# Mutating a minibinder against RecX

The target was the regulatory protein RecX from Micrococcales.

Target sequence: MAPAPPPSLAEQEEHARELALRILTAAPKSRAQLAQRLAAKGVDESITERLLDRFEQVGLLDDGELAAMIVRTRFAEKKQSRRAIAQELNRKGISGPVAEAALDQLDDEDESQAALELARGRLRRTAGLSPEVRIRRALGALGRKGYSPGIAMTSIRAALAEEGDDADREWDV

Starting binder sequence: MKRKDKKKKTLIKILINALEKIAKFFQKIFKKDGGENDEEAVYEIKFYIKIIKYRIEELLKEEK

Modelled complex:
């Protein structure tokens, strides 16, 4: 009994297309993420590249659009720094000019204001603790969002100064 | 099952799954008071609609 013939090129391409559609049905992916998933499933590289080019042509892959959404939502919802968002884009296979174009949505003033708002919130939650503990915890919180120690400390000092002014006004009442 | 009936059944299944996911999207939106989480959810449902449209269009091309 002869073994079954290997799949034709057309059958391999159809299998790869169905696999890719199942992956994308679950969630949007960058071009690199989808390529990695197909390679892990044993899809030939030349078949993968032709499929991904086609998906870009028809709009099923758009790294610029995906990156832009990530930047907007991570900054607006989580107050993550430009640096932290760039790291997420890189983990999702988006880097270089595409990542830089998406990150250009943020300006330095927006990032500084977000850092200040984070510092305010952290300091409110640690009212009553020693100044050293309050500052240390706030530095940690801003660091986890990817803010540099310099930006974090500037924001913390500004927020502490606001608390001093508010406390003086409260005593005047 | 005739080929025409199999293709119709496949199309109906795709449409039913799409309706269920869109309904879940609206349930998710109505649970929120609005806000920033809505933008990612809107992006994801728009993308899902692109996938469904592509699959339907490919099925319709096979009749030619």
């Amino acid at each position: 009994m002869a073994p079954a013939p290997p799949p034709s090129l057309a059958e391999q391409e159809e299998h790869a297309r169905e696999l890719a559609l199942r992956i994308l049905t679950a969630a949007p992916k960058s071009r690199a993420q989808l390529a990695q998933r197909l390679a892990a499933k044993g899809v030939d590289e030349s078949i993968t590249e032709r499929l991904l080019d086609r998906f870009e042509q028809v709009g099923l892959l758009d790294d610029g659009e995906l990156a832009a959404m990530i930047v907007r939502t991570r900054f607006a919802e989580k107050k993550q720094s430009r640096r932290a968002i760039a790291q997420e884009l890189n983990r999702k296979g988006i880097s270089g000019p595409v990542a830089e174009a998406a990150l250009d949505q943020l300006d330095d003033e927006d990032e500084s204001q977000a850092a200040l708002e984070l510092a305010r919130g952290r300091l409110r939650r640690t009212a009553g603790l020693s100044p050293e503990v309050r500052i240390r915890r706030a530095l940690g919180a801003l660091g986890r969002k990817g803010y540099s120690p310099g930006i974090a400390m500037t924001s913390i000092r500004a927020a502490l100064a606001e608390e001093g002014d508010d406390a003086d006004r409260e005593w005047d009442v | 099952m005739k080929r025409k009936d199999k293709k119709k059944k496949t199309l109906i299944k795709i449409l039913i799954n799409a309706l269920e996911k869109i309904a879940k999207f609206f349930q998710k939106i109505f649970k929120k008071d609005g806000g920033e989480n809505d933008e990612e959810a809107v992006y994801e449902i728009k993308f899902y609609i692109k996938i469904i449209k592509y699959r339907i269009e490919e099925l319709l091309k096979e009749e030619k």

Every structure and binding outcome here came from computed predictions, not from measurement.

## 1. Positions 36, 43 and 50

The first mutant changed binder glutamate 36 to asparagine, tyrosine 43 to phenylalanine and lysine 50 to arginine. Its predicted binding was about as strong as that of the starting design, which remained the parent, the best design so far.

Phe43 kept the tyrosine's contacts with target Pro28, Glu65, Leu66 and Met69, suggesting that the hydroxyl was dispensable. Arg50 retained the salt bridge to target Glu65 and added a hydrogen bond to the Gly59 backbone, while Asn36 only grazed the target. Binder Phe47 and Ile51 lost some packing, so gains and losses may have cancelled.

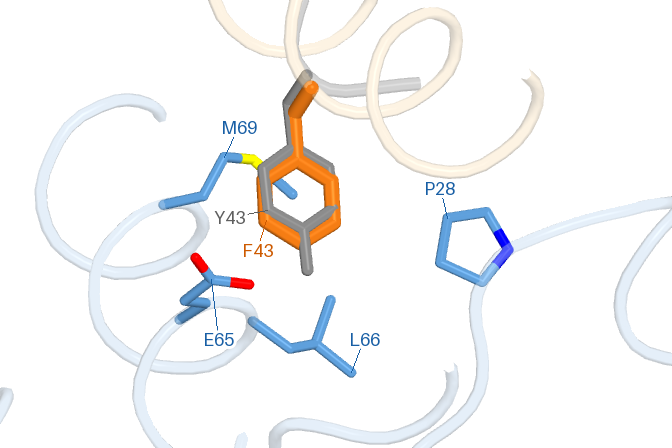
Tyrosine 43 (old side chain, gray) to phenylalanine (new, orange), with target Pro28, Glu65, Leu66 and Met69 (blue). Throughout, dashed lines are the polar contacts of just the one model drawn; only those that persist from model to model count as bonds in the text.

## 2. Position 51

Changing isoleucine 51 to valine seemed to help predicted binding, and this mutant became the parent.

In the binder's second helix, Ile51 had rested against target Leu24 and Leu60; valine, one carbon smaller, met Leu24 and Thr25. Binder Arg55 gained a hydrogen bond to target Thr25, although binder Lys50 lost its salt bridge. The smaller hydrophobic side chain may have let the helix settle more comfortably.

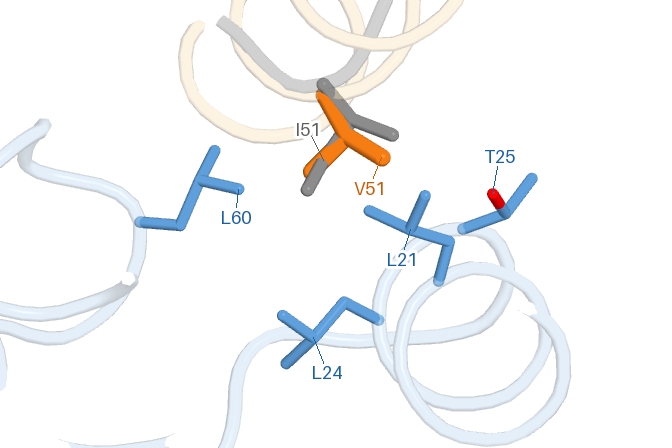
Isoleucine 51 to valine, with target Leu21, Leu24, Thr25 and Leu60.

## 3. Position 43

With tyrosine 43 changed to lysine, the binder was predicted to hold the target far less firmly, and the parent was kept.

The tyrosine had lain against target Pro28, Glu65, Leu66 and Met69. The mutant could not be placed reliably on the target, so its contacts were unknown. A flexible, charged chain was probably a poor substitute for a ring on this largely nonpolar patch.

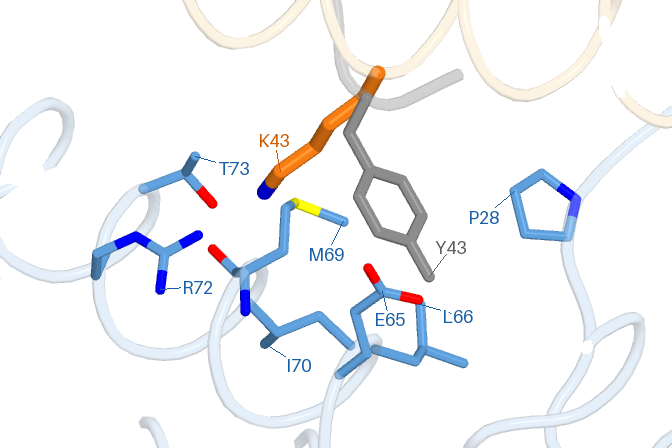
Tyrosine 43 to lysine, overlaid on the parent complex, with target residues including Pro28, Glu65, Leu66 and Met69.

## 4. Position 47

On mutating phenylalanine 47 to tyrosine, predicted affinity went down, so phenylalanine stayed.

Phe47 had touched target Leu24, Ala27, Pro28 and Leu60. Tyrosine added hydrogen bonds to the backbone of Leu24 and Ala27 but gave up Leu60, and neighboring contacts shifted. Accommodating the hydroxyl apparently cost more than the new bonds repaid.

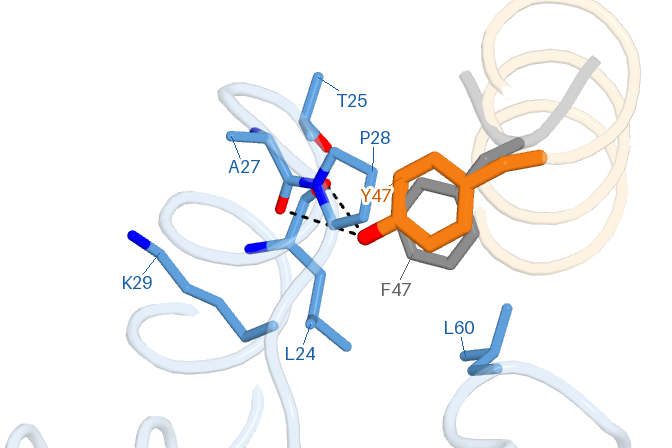
Phenylalanine 47 to tyrosine, with target residues including Leu24, Ala27, Pro28 and Leu60.

## 5. Position 51

After mutation of valine 51 to glutamate, modelled binding was worse, and valine was retained.

Valine had contacted target Leu24 and Thr25, whereas glutamate lay against Leu21 and hydrogen-bonded to Thr25. Binder Glu44 and Phe47 both lost contact with target Pro28. A carboxylate is costly to strip of water, and placing one among leucines may also have displaced the helix.

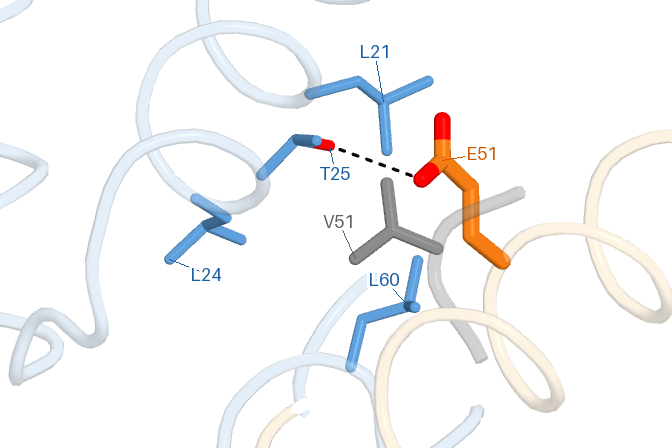
Valine 51 to glutamate, with target Leu21, Leu24, Thr25 and Leu60.

## 6. Position 62

In the glutamate 62 to arginine mutant, computed binding was about as strong as in the parent, which was kept.

Near the end of the second helix, Glu62 had formed a salt bridge with target Arg17 while sitting close to the like-charged Glu14. Arginine reversed the arrangement, pairing with Glu14 and approaching Arg17. Either residue thus met both attraction and repulsion, which plausibly explained the tie.

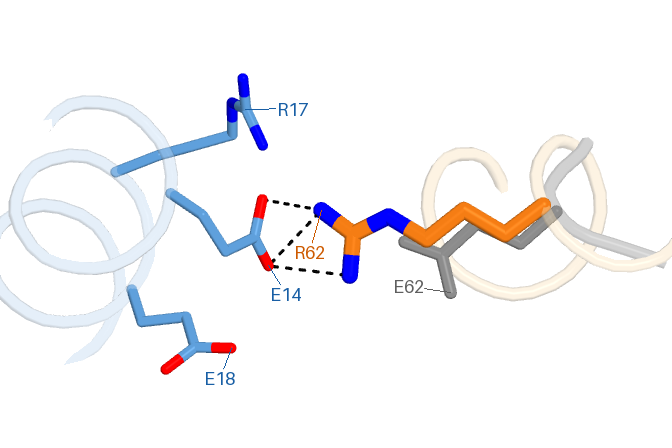
Glutamate 62 to arginine, with target Glu14, Arg17 and Glu18.

## 7. Position 55

Changing arginine 55 to methionine appeared to help binding in the prediction, and the mutation was carried forward.

Methionine kept the arginine's contact with target Leu21 but not its hydrogen bond to Thr25. Binder Phe47 and Lys50 lost some contacts, but the first helix gained others: Arg3 formed a salt bridge with target Glu11, and Ile14 met target Leu21 and Arg22. An uncharged side chain probably suited the leucine better and may have eased that helix's approach.

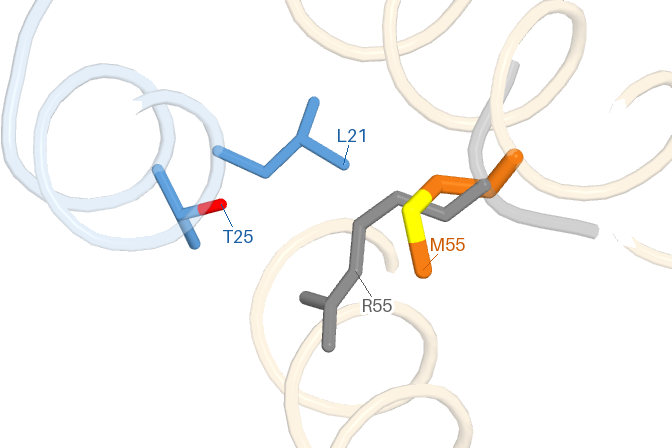
Arginine 55 to methionine, with target Leu21 and Thr25.

## 8. Position 50

With lysine 50 changed to arginine, the modelled binder held the target about as firmly as before, so the parent stood.

Both residues formed a salt bridge with target Glu65. Arginine also touched target Gly59 and hydrogen-bonded to its backbone, but these additions brought no evident benefit, perhaps because they merely replaced interactions with water.

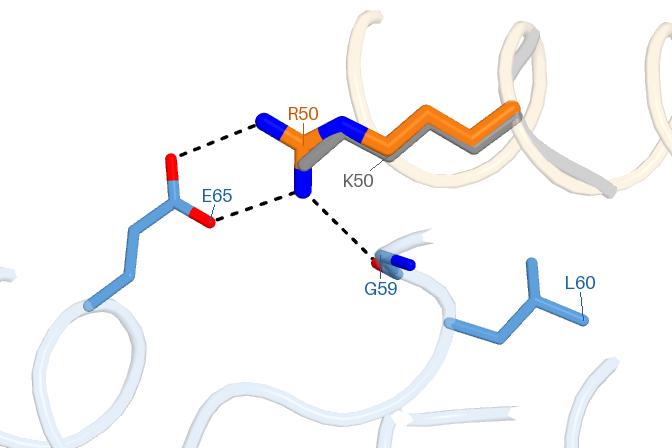
Lysine 50 to arginine, with target Gly59, Leu60 and Glu65.

## 9. Position 43

On mutating tyrosine 43 to methionine, predicted affinity fell sharply, and tyrosine stayed.

Where the ring had spanned target Pro28, Glu65, Leu66 and Met69, methionine reached only Met69. Binder Glu39 also lost contact with target Thr73. Taken with the phenylalanine and lysine mutants, this suggested that the site needed a broad aromatic face, and that hydrophobicity alone was insufficient.

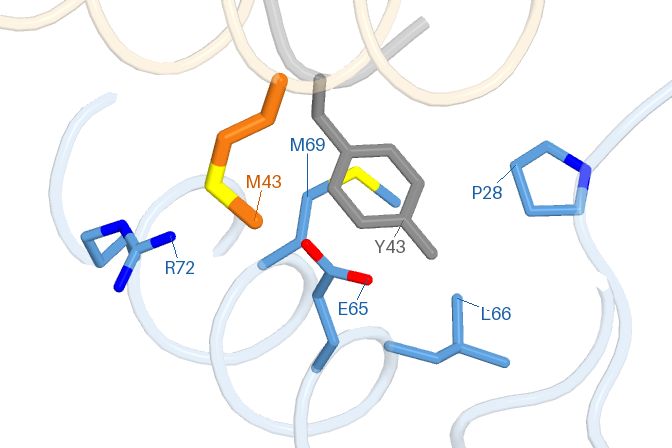
Tyrosine 43 to methionine, with target Pro28, Glu65, Leu66, Met69 and Arg72.

## 10. Position 35

After mutation of glycine 35 to isoleucine, computed binding was worse, so glycine was retained.

Neither residue made a steady contact with the target from this loop between the helices, and the contacts did not explain the result. Glycine permits backbone angles that isoleucine resists, so loop strain was one possibility.

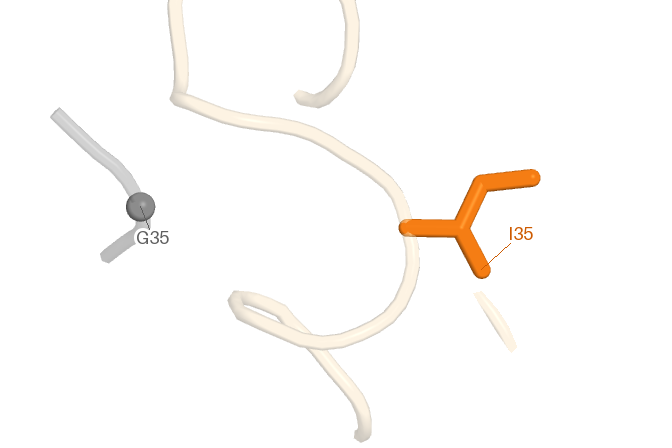
Glycine 35 to isoleucine, with the parent overlaid on the mutant complex and no target residue near enough to draw.

## 11. Positions 3, 40 and 44

This mutant combined arginine 3 to valine, glutamate 40 to aspartate and glutamate 44 to aspartate. Its predicted binding was far weaker than the parent's, and it was dropped.

Val3 lost the salt bridge to target Glu11. The shorter Asp40 touched target Thr73 in place of Met69 and lost the salt bridge to Arg74, while remaining near the like-charged Glu77. Asp44 only brushed target Pro28, where glutamate had rested. The missing salt bridges probably mattered, but no single mutation could be blamed.

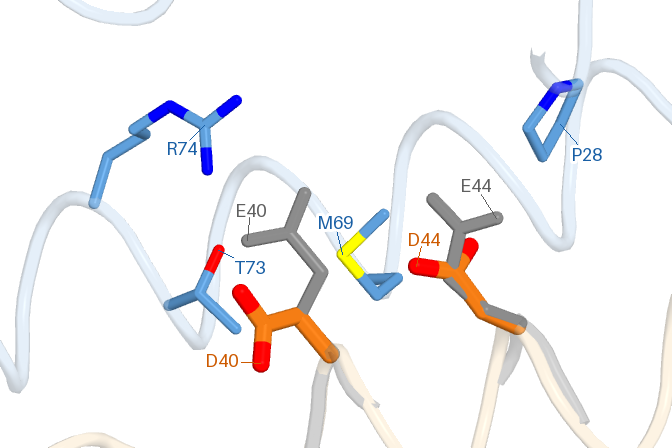
Glutamates 40 and 44 to aspartate, with target Pro28, Met69, Thr73 and Arg74.

## 12. Positions 14, 40 and 47

With isoleucine 14 changed to methionine, glutamate 40 to arginine and phenylalanine 47 to leucine, the binder was predicted to hold the target much less firmly. The parent remained.

Met14 added target Glu18 to the isoleucine's contacts. Arg40, however, put a positive charge beside target Arg74, formerly a salt-bridge partner, and Leu47 kept target Leu60 but lost Leu24 and Pro28. Binder Lys21 and Tyr48 also lost hydrogen bonds to the target backbone. Repulsion and reduced packing were both plausible causes, though inseparable here.

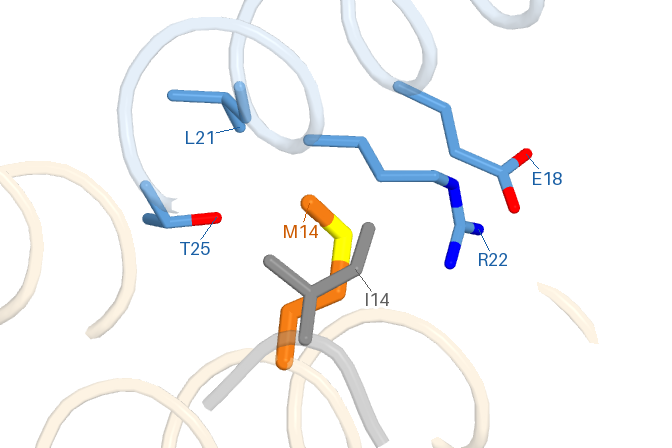
Isoleucine 14 to methionine, with target Glu18, Leu21, Arg22 and Thr25.

## 13. Position 21

On mutating binder lysine 21 to alanine, computed affinity dropped steeply, so lysine stayed.

From the first helix, Lys21 had leaned on target Ala26 and hydrogen-bonded to its backbone; alanine made no lasting contact. Target Ala26 lay at the end of a helix, where free carbonyls favor a positive hydrogen-bond donor, which may explain the size of the loss.

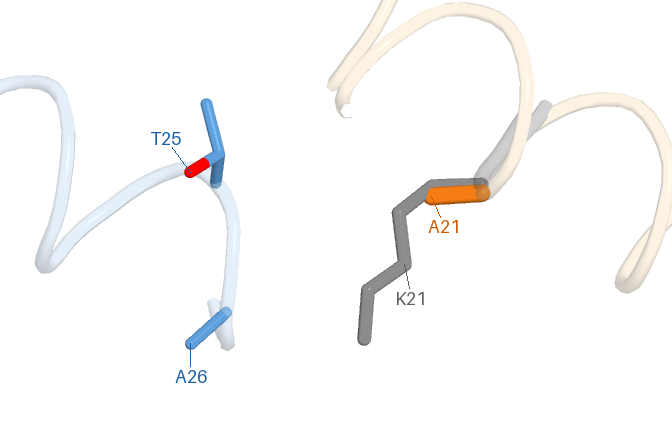
Lysine 21 to alanine, with target Thr25 and Ala26.

## 14. Positions 44, 58 and 62

After mutation of glutamate 44 to asparagine, glutamate 58 to leucine and glutamate 62 to alanine, predicted binding was better. All three passed into the new parent.

Glu58 and Glu62 had both formed salt bridges with target Arg17. Leu58 still lay against that arginine, while Ala62 made no steady contact and removed a negative charge near target Glu14. Asn44 only skimmed target Pro28. Elsewhere, binder Thr10 gained a hydrogen bond to target Glu18, and binder Lys61 no longer sat near target Arg54. Reduced repulsion may have outweighed the lost salt bridges, but the credit belonged to the set.

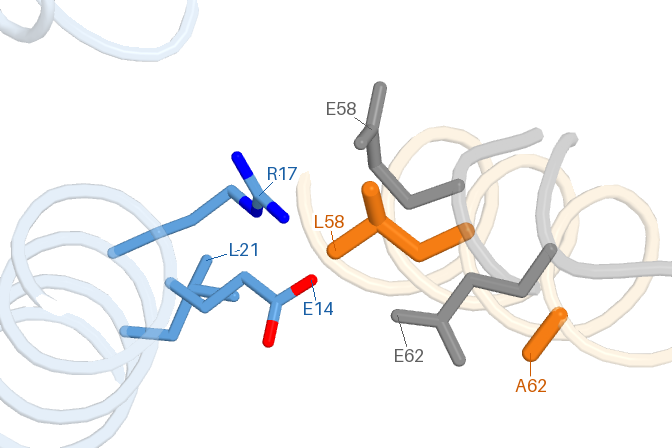
Glutamate 58 to leucine and glutamate 62 to alanine, with target Glu14, Arg17 and Leu21.

## 15. Position 50

In the lysine 50 to arginine mutant of this new parent, modelled binding was about as strong as before, and lysine was kept.

Arginine again preserved the salt bridge to target Glu65 and added a hydrogen bond to the Gly59 backbone, while binder Thr10 lost its bond to target Glu18. Either positive residue seemed adequate.

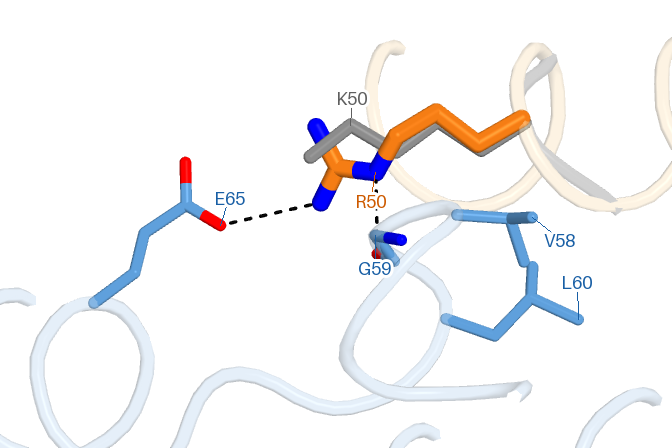
Lysine 50 to arginine, with target Val58, Gly59, Leu60 and Glu65.

## 16. Position 48

Changing tyrosine 48 to lysine seemed to hurt predicted binding badly, and the parent stood.

Tyr48 had rested on target Thr25 and hydrogen-bonded to the backbone from Leu24 through Ala27. Lysine bonded only to Thr25 and Ala26 and lost the packing. The binder's first helix gained some contacts, but its Thr10 and Lys21 lost their hydrogen bonds. The tyrosine probably helped position both helices on the target.

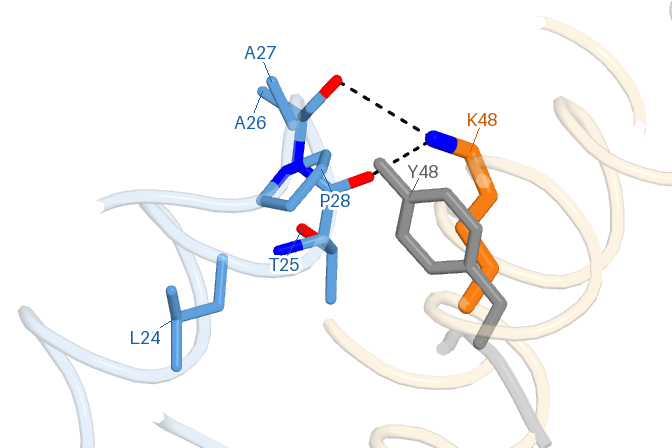
Tyrosine 48 to lysine, with target Leu24 through Pro28.

## 17. Position 36

With glutamate 36 changed to asparagine, the binder was predicted to hold the target about as firmly, leaving the parent unchanged.

Neither loop residue touched the target consistently. Binder Thr10 lost its hydrogen bond to target Glu18, again without apparent cost, suggesting that this bond contributed little.

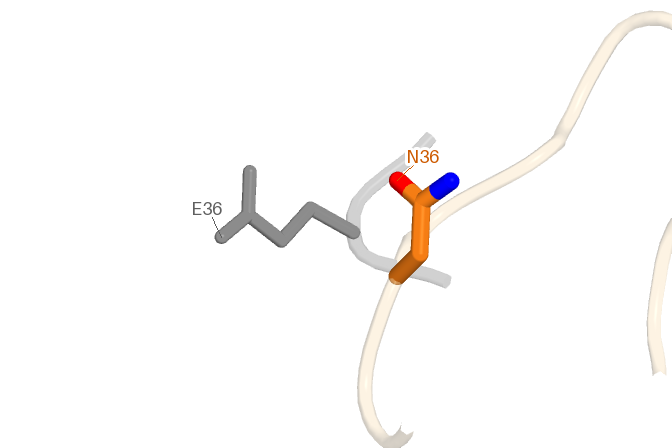
Glutamate 36 to asparagine, with no target residue near enough to draw.

## The final design and what RecX favored

The best design carried isoleucine 51 to valine, arginine 55 to methionine, glutamate 44 to asparagine, glutamate 58 to leucine and glutamate 62 to alanine. It was predicted to bind far better than the starting design, with a confidently modelled interface.

Final binder sequence: MKRKDKKKKTLIKILINALEKIAKFFQKIFKKDGGENDEEAVYNIKFYIKVIKYMIELLLKAEK

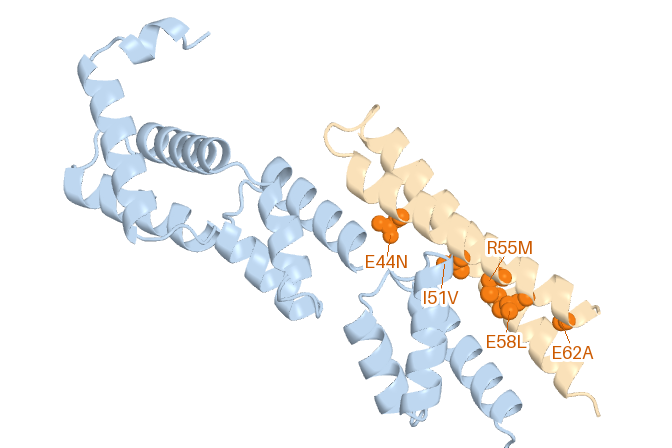
The final complex, with the target pale blue, the binder pale orange and side chains that differ from the start as orange spheres.

The predictions favored an aromatic core on the binder's second helix: a ring at 43 against target Pro28, Leu66 and Met69, phenylalanine at 47, and tyrosine at 48 to bond with the target backbone. Beside it, a small nonpolar residue at 51 and methionine at 55 suited the patch around target Leu21, Leu24 and Leu60. Binder Tyr54 also covered this patch, though it was never mutated.

Around that core, the predictions favored binder Lys21 reaching the backbone of target Ala26, and accepted lysine or arginine at 50. Combined mutants gave more tentative support to binder Arg3 and Glu40 opposite target Glu11 and Arg74, and to uncharged residues at 44, 58 and 62.

The changes to avoid, by these predictions, were removing the rings at 43 or 48, adding a hydroxyl at 47, placing a negative charge at 51, trimming Lys21 to alanine and putting a bulky, branched residue in place of Gly35. Extra hydrogen bonds alone did not reliably improve predicted binding, particularly when they came at the expense of nonpolar packing.